Side-chain choices for a minibinder against an Enterobacterales prophage protein

The site on this prophage protein from Enterobacterales is a largely helical surface where aliphatic and aromatic side chains lie among charged and polar ones. A binder has to fit that uneven surface and make up for the water it displaces.

Target sequence: MKSNQLEDVTCQVRKAQAVLAMWLELATSSKNDITDKIGAIITLLDGVPEVMLEANDNLCDYAMGKYKESKK

Starting minibinder, 74 residues: SPEEEVEAILAPDSPEGKALKILDKAQNMLFDYLIEQIPESEREANRKKFKKIKKSGNSAKALKFLISLIPQVS

The two are predicted to dock like this:
Amino acid sequence: MKSNQLEDVTCQVRKAQAVLAMWLELATSSKNDITDKIGAIITLLDGVPEVMLEANDNLCDYAMGKYKESKK
Amino acid sequence: SPEEEVEAILAPDSPEGKALKILDKAQNMLFDYLIEQIPESEREANRKKFKKIKKSGNSAKALKFLISLIPQVS
């Protein structure tokens, strides 16, 4: 998996979290039963962008280390 | 070896691998709910499109598609 793919996933997960949070707020005020389902999805996504960002940073650090070593 | 270090970062039991599994589960749950919110005449076309995207393995594209199905604020 390439670094730019991890960045794309991180961006889309954060967008999904923002949109789902807005949808949850509207659903709560609309008095319907979708709030449990939206809430479950938000909970599943909690922490996912941070894990993906850390993984991307580790891949970049590894690649930079190999690049510097090859320049010796 | 450099390949072993990259494979360890991306391994299925790594934090990234676990997060990708969670993301896949969340995508399927979200689609199952959203499909019930769209007109019946559009459901089969959207099932085929989501299935095709999931087969491609492109998680970012799958999320983008799902976000497009979420009802707009009115």
């Amino acid at each position: 998996m390439k670094s730019n793919q991890l960045e794309d996933v991180t961006c889309q997960v954060r967008k999904a979290q923002a949109v789902l949070a807005m949808w949850l707020e509207l659903a709560t005020s609309s008095k319907n039963d979708i709030t449990d389902k939206i809430g479950a999805i938000i909970t599943l996504l909690d922490g996912v962008p941070e894990v993906m960002l850390e993984a991307n940073d580790n891949l970049c650090d590894y690649a930079m280390g190999k690049y510097k070593e090859s320049k010796k | 070896s450099p390949e072993e270090e990259v494979e360890a970062i991306l391994a299925p039991d790594s934090p990234e691998g676990k997060a990708l599994k969670i993301l896949d589960k969340a995508q399927n749950m979200l689609f199952d709910y959203l499909i019930e919110q769209i007109p019946e005449s559009e459901r089969e076309a959207n099932r085929k499109k989501f299935k095709k995207i999931k087969k491609s393995g492109n998680s970012a594209k799958a999320l983008k598609f799902l976000i497009s199905l979420i009802p707009q604020v009115s």

All structures and outcomes here are computed predictions of the interface, untested by experiment. Each candidate is made from the best design so far, called the reference, and compared with it. Mutations are always in the binder.

1. The candidate has lysine in place of Ile70, a helix 4 residue resting on target Val19, Leu20 and Trp23. The mutation pushes predicted binding downward. No reliable bound arrangement emerges, so the new contacts are unknown, but a charge probably suits this nonpolar patch poorly.

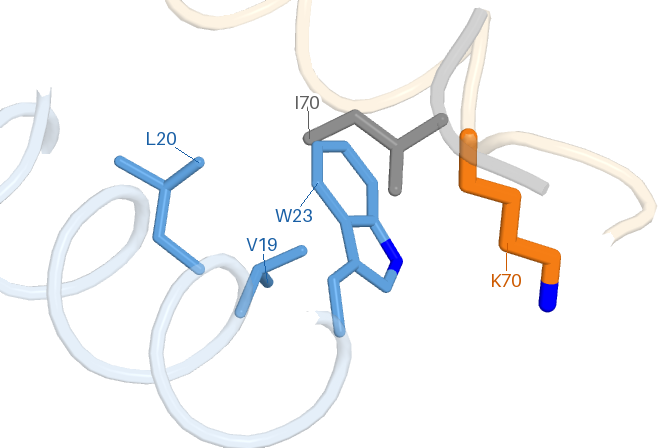
Lysine in place of Ile70 near target Val19, Leu20 and Trp23, with the old side chain gray, the new one orange and target residues blue. In every panel, a dashed line is a polar contact in that particular model; the discussion ignores those that don't recur across predictions.

2. Methionine goes in place of Leu10, which meets target Met1 from helix 1. With it, the binder likely ranks alongside the reference. Methionine only grazes target Met1, Leu6 and Ala55, apparently too lightly to matter, and Leu10 stays.

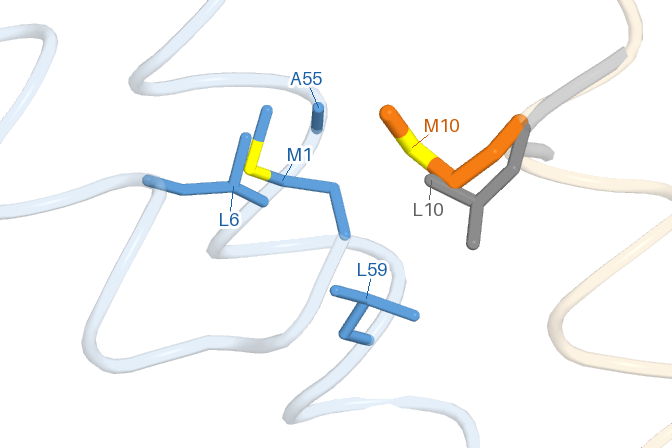
Methionine in place of Leu10, with target Met1, Leu6, Ala55 and Leu59.

3. Glutamate goes in place of Pro2, which lies against target Tyr62 in the starting design. The mutation yields a binder predicted to match the reference. Glutamate finds no lasting partner, suggesting that this contact at the tip of helix 1 contributes little.

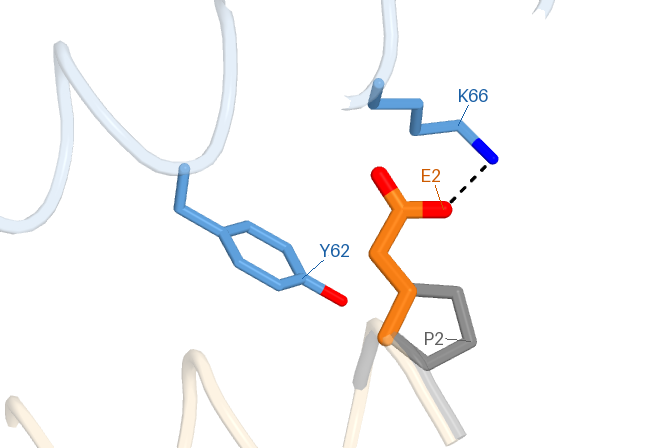
Glutamate in place of Pro2, with target Tyr62 and Lys66.

4. This candidate has phenylalanine in place of Ile70, the residue covering target Val19, Leu20 and Trp23. Basically, the mutation pushes modelled binding downward. The binder cannot be placed with confidence. Since phenylalanine is also nonpolar, shape probably matters here too, and Ile70 stays.

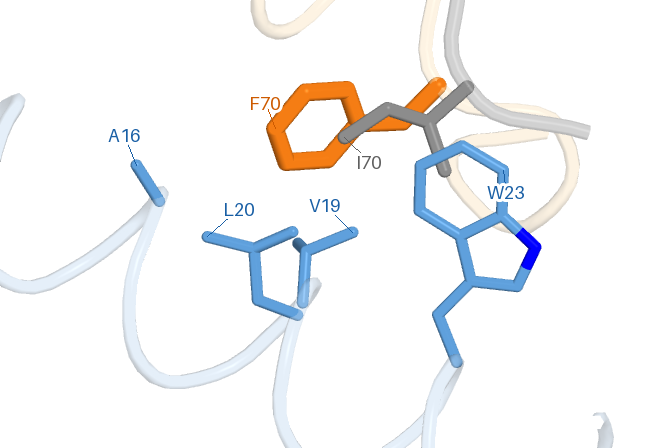
Phenylalanine in place of Ile70, with target Ala16, Val19, Leu20 and Trp23.

5. Leucine goes in place of Tyr33, a helix 2 residue contacting target Trp23, Ile34 and Lys37. With it, the binder is predicted to rank far above the reference. Leucine keeps those partners and adds target Ile38, perhaps because a smaller side chain with no hydroxyl to bury seats better. This candidate becomes the reference.

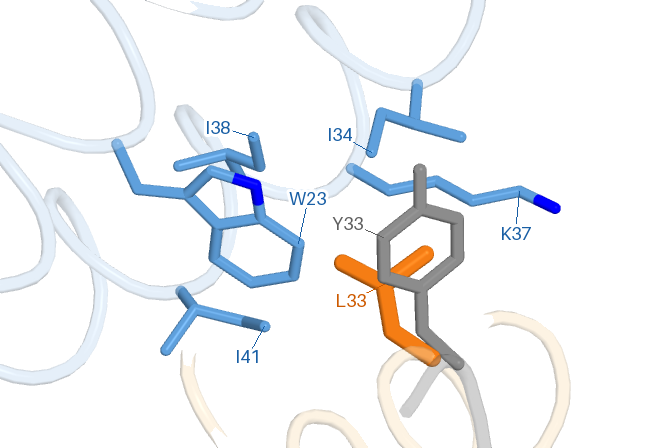
Leucine in place of Tyr33, with target Trp23, Ile34, Lys37 and Ile38.

6. Arginine goes in place of Ile22, which leans on target Leu44 from helix 2. The result is a binder computed to be equivalent to the reference. Arginine hydrogen-bonds to the backbone of target Leu44 and Asp46, while binder Leu33 loses target Ile38. The cost of shedding water may offset the new bonds, and Ile22 stays.

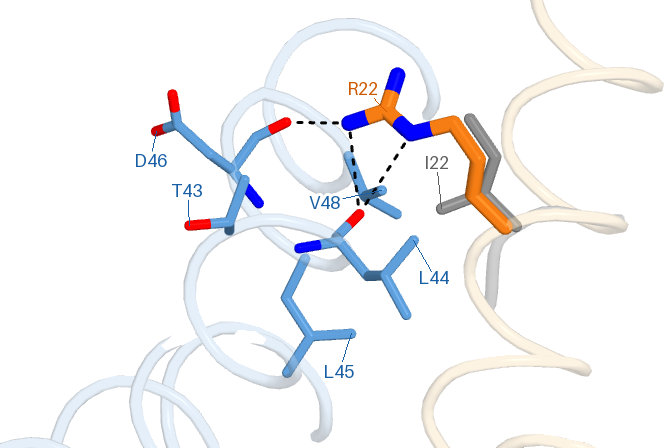
Arginine in place of Ile22, with target Thr43, Leu44 and Asp46.

7. The candidate carries phenylalanine in place of Ile22, again at the contact with target Leu44. Predicted binding basically goes nowhere. The ring only brushes that leucine, while binder Ala19 gains target Val48 and binder Val73 gains target Met22. These shifts may cancel out.

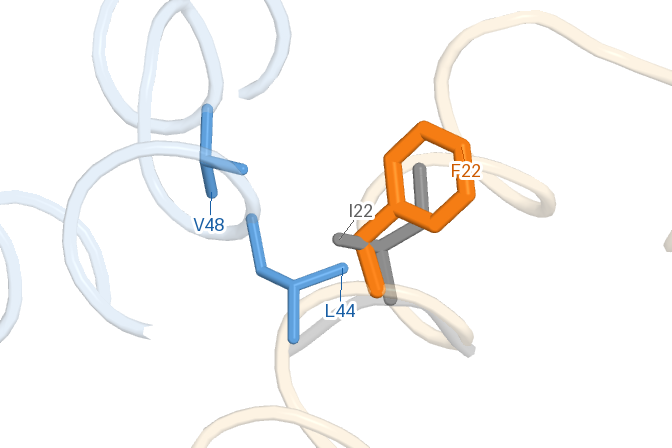
Phenylalanine in place of Ile22, with target Leu44 and Val48.

8. This candidate combines arginine in place of Ile22, methionine in place of Gln37 and isoleucine in place of Ser74. Ile22 rests on target Leu44, Gln37 in helix 2 skims target Trp23 and Ile34, and the terminal Ser74 has no steady partner. The binder likely ranks above the reference, and all three mutations carry forward. Arg22 keeps target Leu44 and hydrogen-bonds to its backbone and that of Asp46. Met37 settles on target Trp23 and Ile34, and binder Ile74 and Val73 also reach that tryptophan. Binder Ala19 gains target Val48, while binder Leu33, Ile70 and Pro71 lose target Ile38, Leu20 and Trp23, respectively. Arginine alone makes no clear difference, so nonpolar cover around the tryptophan is a plausible cause, though no single mutation can be credited.

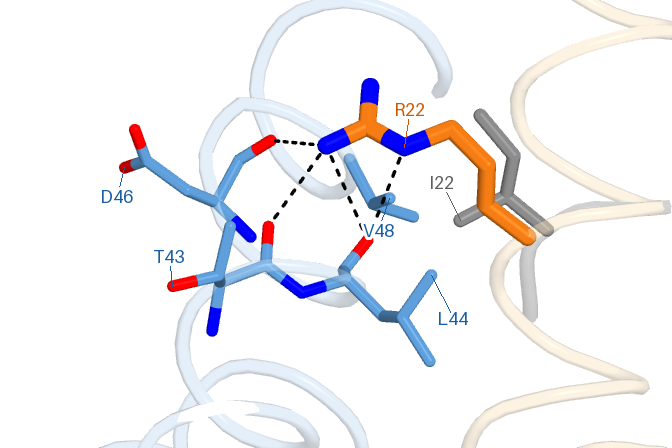
Arginine in place of Ile22, with target Thr43, Leu44, Asp46 and Val48.

9. Valine goes in place of Ile67, which touches target Lys15 and Ala16 from helix 4. The mutation yields a binder expected to equal the reference. Valine contacts target Ala16 and Val19, and binder Ala60 and Leu63 pick up target Gln12 and Ala16, respectively, possibly compensating for the shorter side chain.

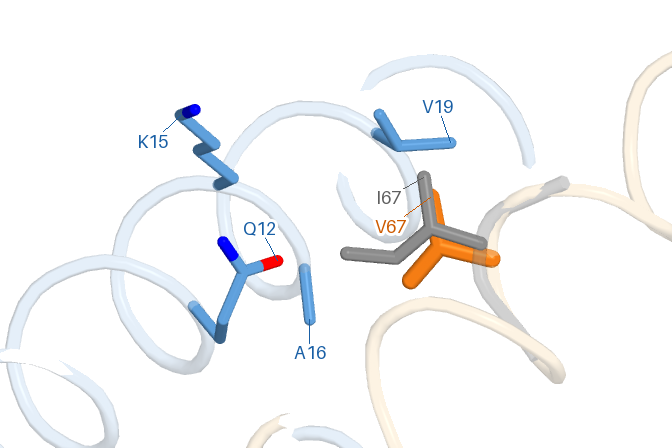
Valine in place of Ile67, with target Gln12, Lys15, Ala16 and Val19.

10. Helix 2 receives histidine in place of Leu23, glutamine in place of Ala26 and glutamate in place of Leu34. Leu23 contacts target Val13, Ala26 meets target Leu44 and Leu45, and Leu34 meets target Trp23. Together the mutations push predicted binding far downward and are dropped. No dependable complex emerges. Polar groups probably disrupt this nonpolar face, but their individual effects cannot be separated.

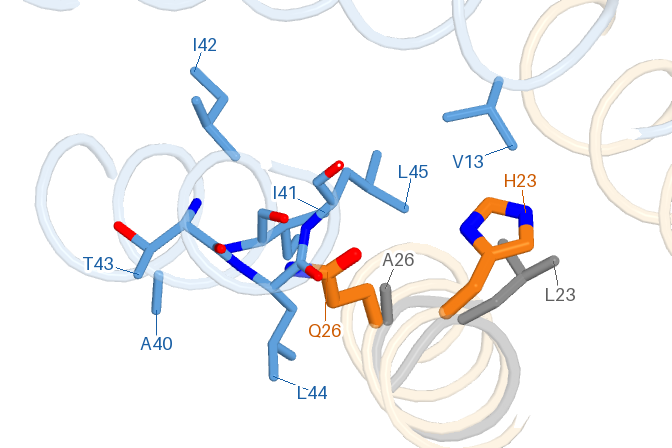
Histidine in place of Leu23 and glutamine in place of Ala26, laid onto the reference pose, with target Val13, Leu44 and Leu45.

11. Isoleucine goes in place of Lys25, a helix 2 neighbor of target Leu44. With it, the binder likely ranks alongside the reference. Isoleucine makes the same contact, which the hydrocarbon part of lysine presumably already supplies.

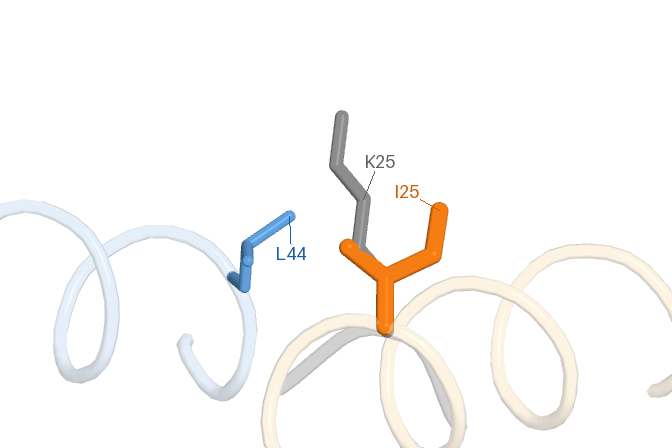
Isoleucine in place of Lys25, with target Leu44.

12. Methionine goes in place of Ala60, a helix 4 residue set against target Asp8 and Val9. The mutation yields a binder predicted to be looser, so Ala60 stays. Methionine touches target Asp8 and Gln12 but leaves Val9. That loss may outweigh the contacts gained by binder Val6 on target Leu59 and binder Leu30 on target Leu20.

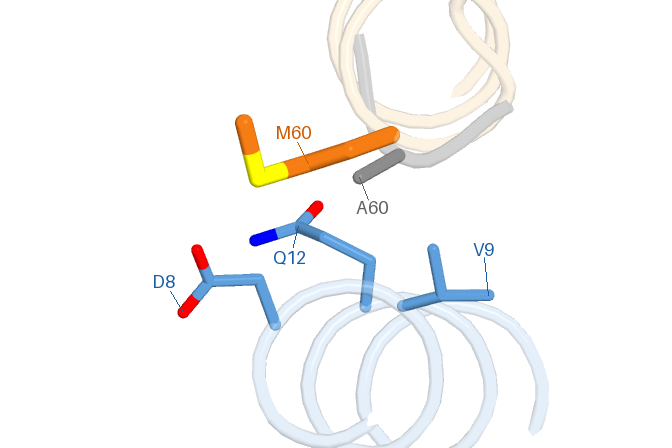
Methionine in place of Ala60, with target Asp8, Val9 and Gln12.

13. The candidate has leucine in place of Glu16, which contacts target Val51 and Ala55 from helix 2. Basically, the mutation pushes computed binding upward. Leucine nestles against target Leu6, Met52 and Ala55, a nonpolar group that probably suits it better than a carboxylate. Binder Val6 gains target Leu59 and binder Ser59 gains target Val9, while binder Leu20 eases off target Met52. This candidate becomes the reference.

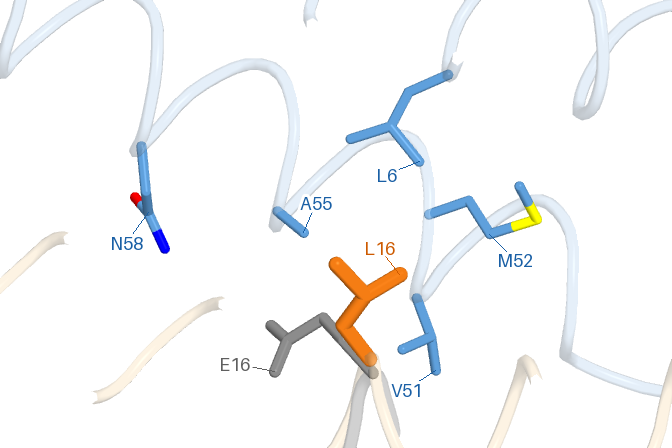
Leucine in place of Glu16, with target Leu6, Val51, Met52 and Ala55.

14. Phenylalanine goes in place of Arg22, which now rests on target Leu44 and hydrogen-bonds to the backbone of target Thr43, Leu44 and Asp46. The binder likely ranks level with the reference. Only the packing on Leu44 remains, suggesting that the hydrogen bonds bring little net benefit. Arg22 stays.

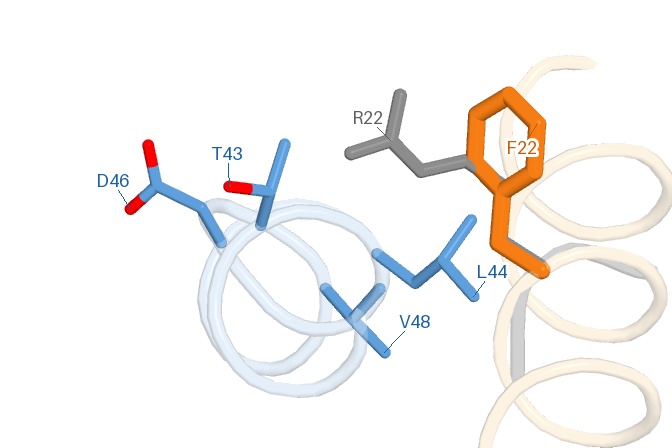
Phenylalanine in place of Arg22, with target Thr43, Leu44 and Asp46.

15. This candidate has phenylalanine in place of Leu10, glutamine in place of Lys25 and leucine in place of Met37. Leu10 grazes target Leu59, Lys25 meets target Leu44, and Met37 covers target Trp23 and Ile34. The set yields a binder modelled as equivalent to the reference. Phe10 lies on target Met1 and Leu59, Gln25 only skims target Leu44, and Leu37 keeps just target Trp23. Binder Ile9 and Met29 lose target Ala55 and Leu44, respectively. Gains and losses may balance.

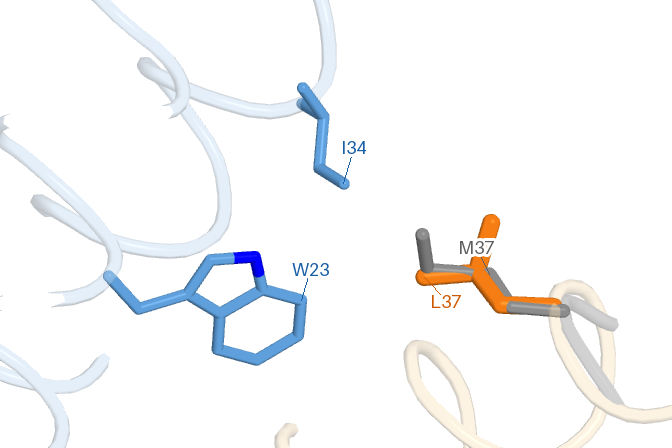
Leucine in place of Met37, with target Trp23 and Ile34.

16. Arginine goes in place of Lys64, which touches target Gln12 from helix 4. The mutation pushes expected binding neither up nor down. Arginine keeps that contact and adds a salt bridge to target Asp8, perhaps worth little because water competes for both charges.

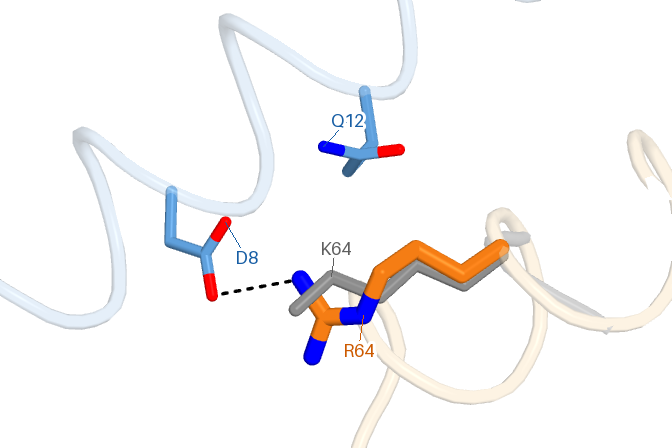
Arginine in place of Lys64, with target Asp8 and Gln12.

17. Histidine goes in place of Leu20, a helix 2 residue in faint contact with target Met52. With it, the binder likely ranks alongside the reference. The ring lies against target Met1 and Met52, and the contacts do not explain why this brings no gain.

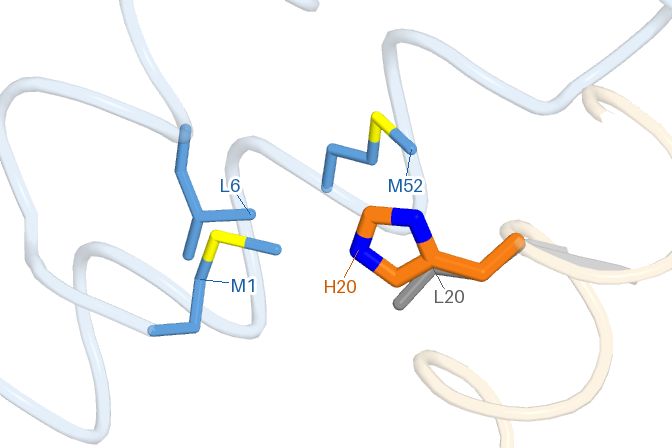
Histidine in place of Leu20, with target Met1, Leu6 and Met52.

18. Leucine goes in place of Ala60, at the contact with target Asp8 and Val9. The mutation yields a binder predicted to match the reference, which stands. Leucine keeps both partners and adds target Gln12. Holding on to Val9 may be why it is tolerated where methionine is not.

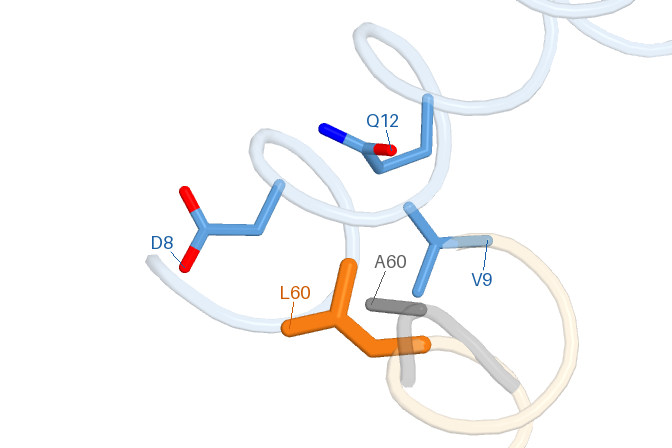
Leucine in place of Ala60, with target Asp8, Val9 and Gln12.

The best design overall is candidate 13, which carries Leu16, Arg22, Leu33, Met37 and Ile74. It is predicted to bind far better than the start, and its interface is modelled with confidence.

Final sequence: SPEEEVEAILAPDSPLGKALKRLDKAQNMLFDLLIEMIPESEREANRKKFKKIKKSGNSAKALKFLISLIPQVI

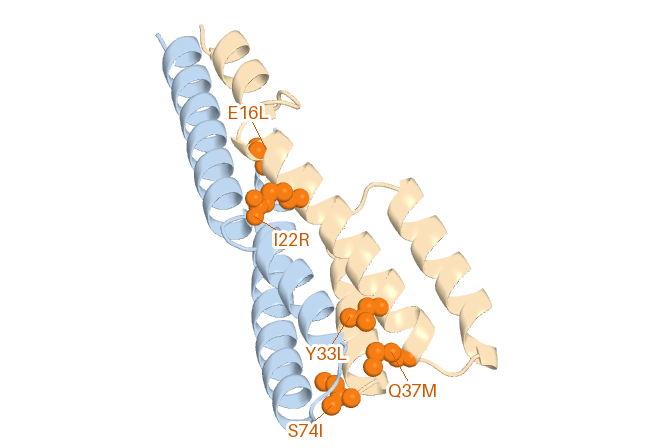
The whole final complex, with the target pale blue, the binder pale orange and side chains that differ from the start as orange spheres.

The predictions favor a mostly nonpolar face on binder helices 2 and 4, supported by Val6 and Ile9 of helix 1 on target Leu59. The clearest preferences are leucine at binder position 33, beside target Trp23 and Ile34, and leucine at 16, against target Leu6, Met52 and Ala55. Binder Met37 and Ile74 around target Trp23 are favored as part of a set with Arg22. Isoleucine suits position 70, alanine or leucine suits 60, and binder Leu23, Ala26 and Leu34 are best kept nonpolar as a group.

Binder positions 2, 10, 20, 22, 25, 64 and 67 tolerate the alternatives tried, and extra hydrogen bonds at 22 or a salt bridge at 64 bring no predicted gain by themselves. The predictions argue against lysine or phenylalanine at 70, methionine at 60, tyrosine at 33, glutamate at 16, and polar side chains placed together at 23, 26 and 34.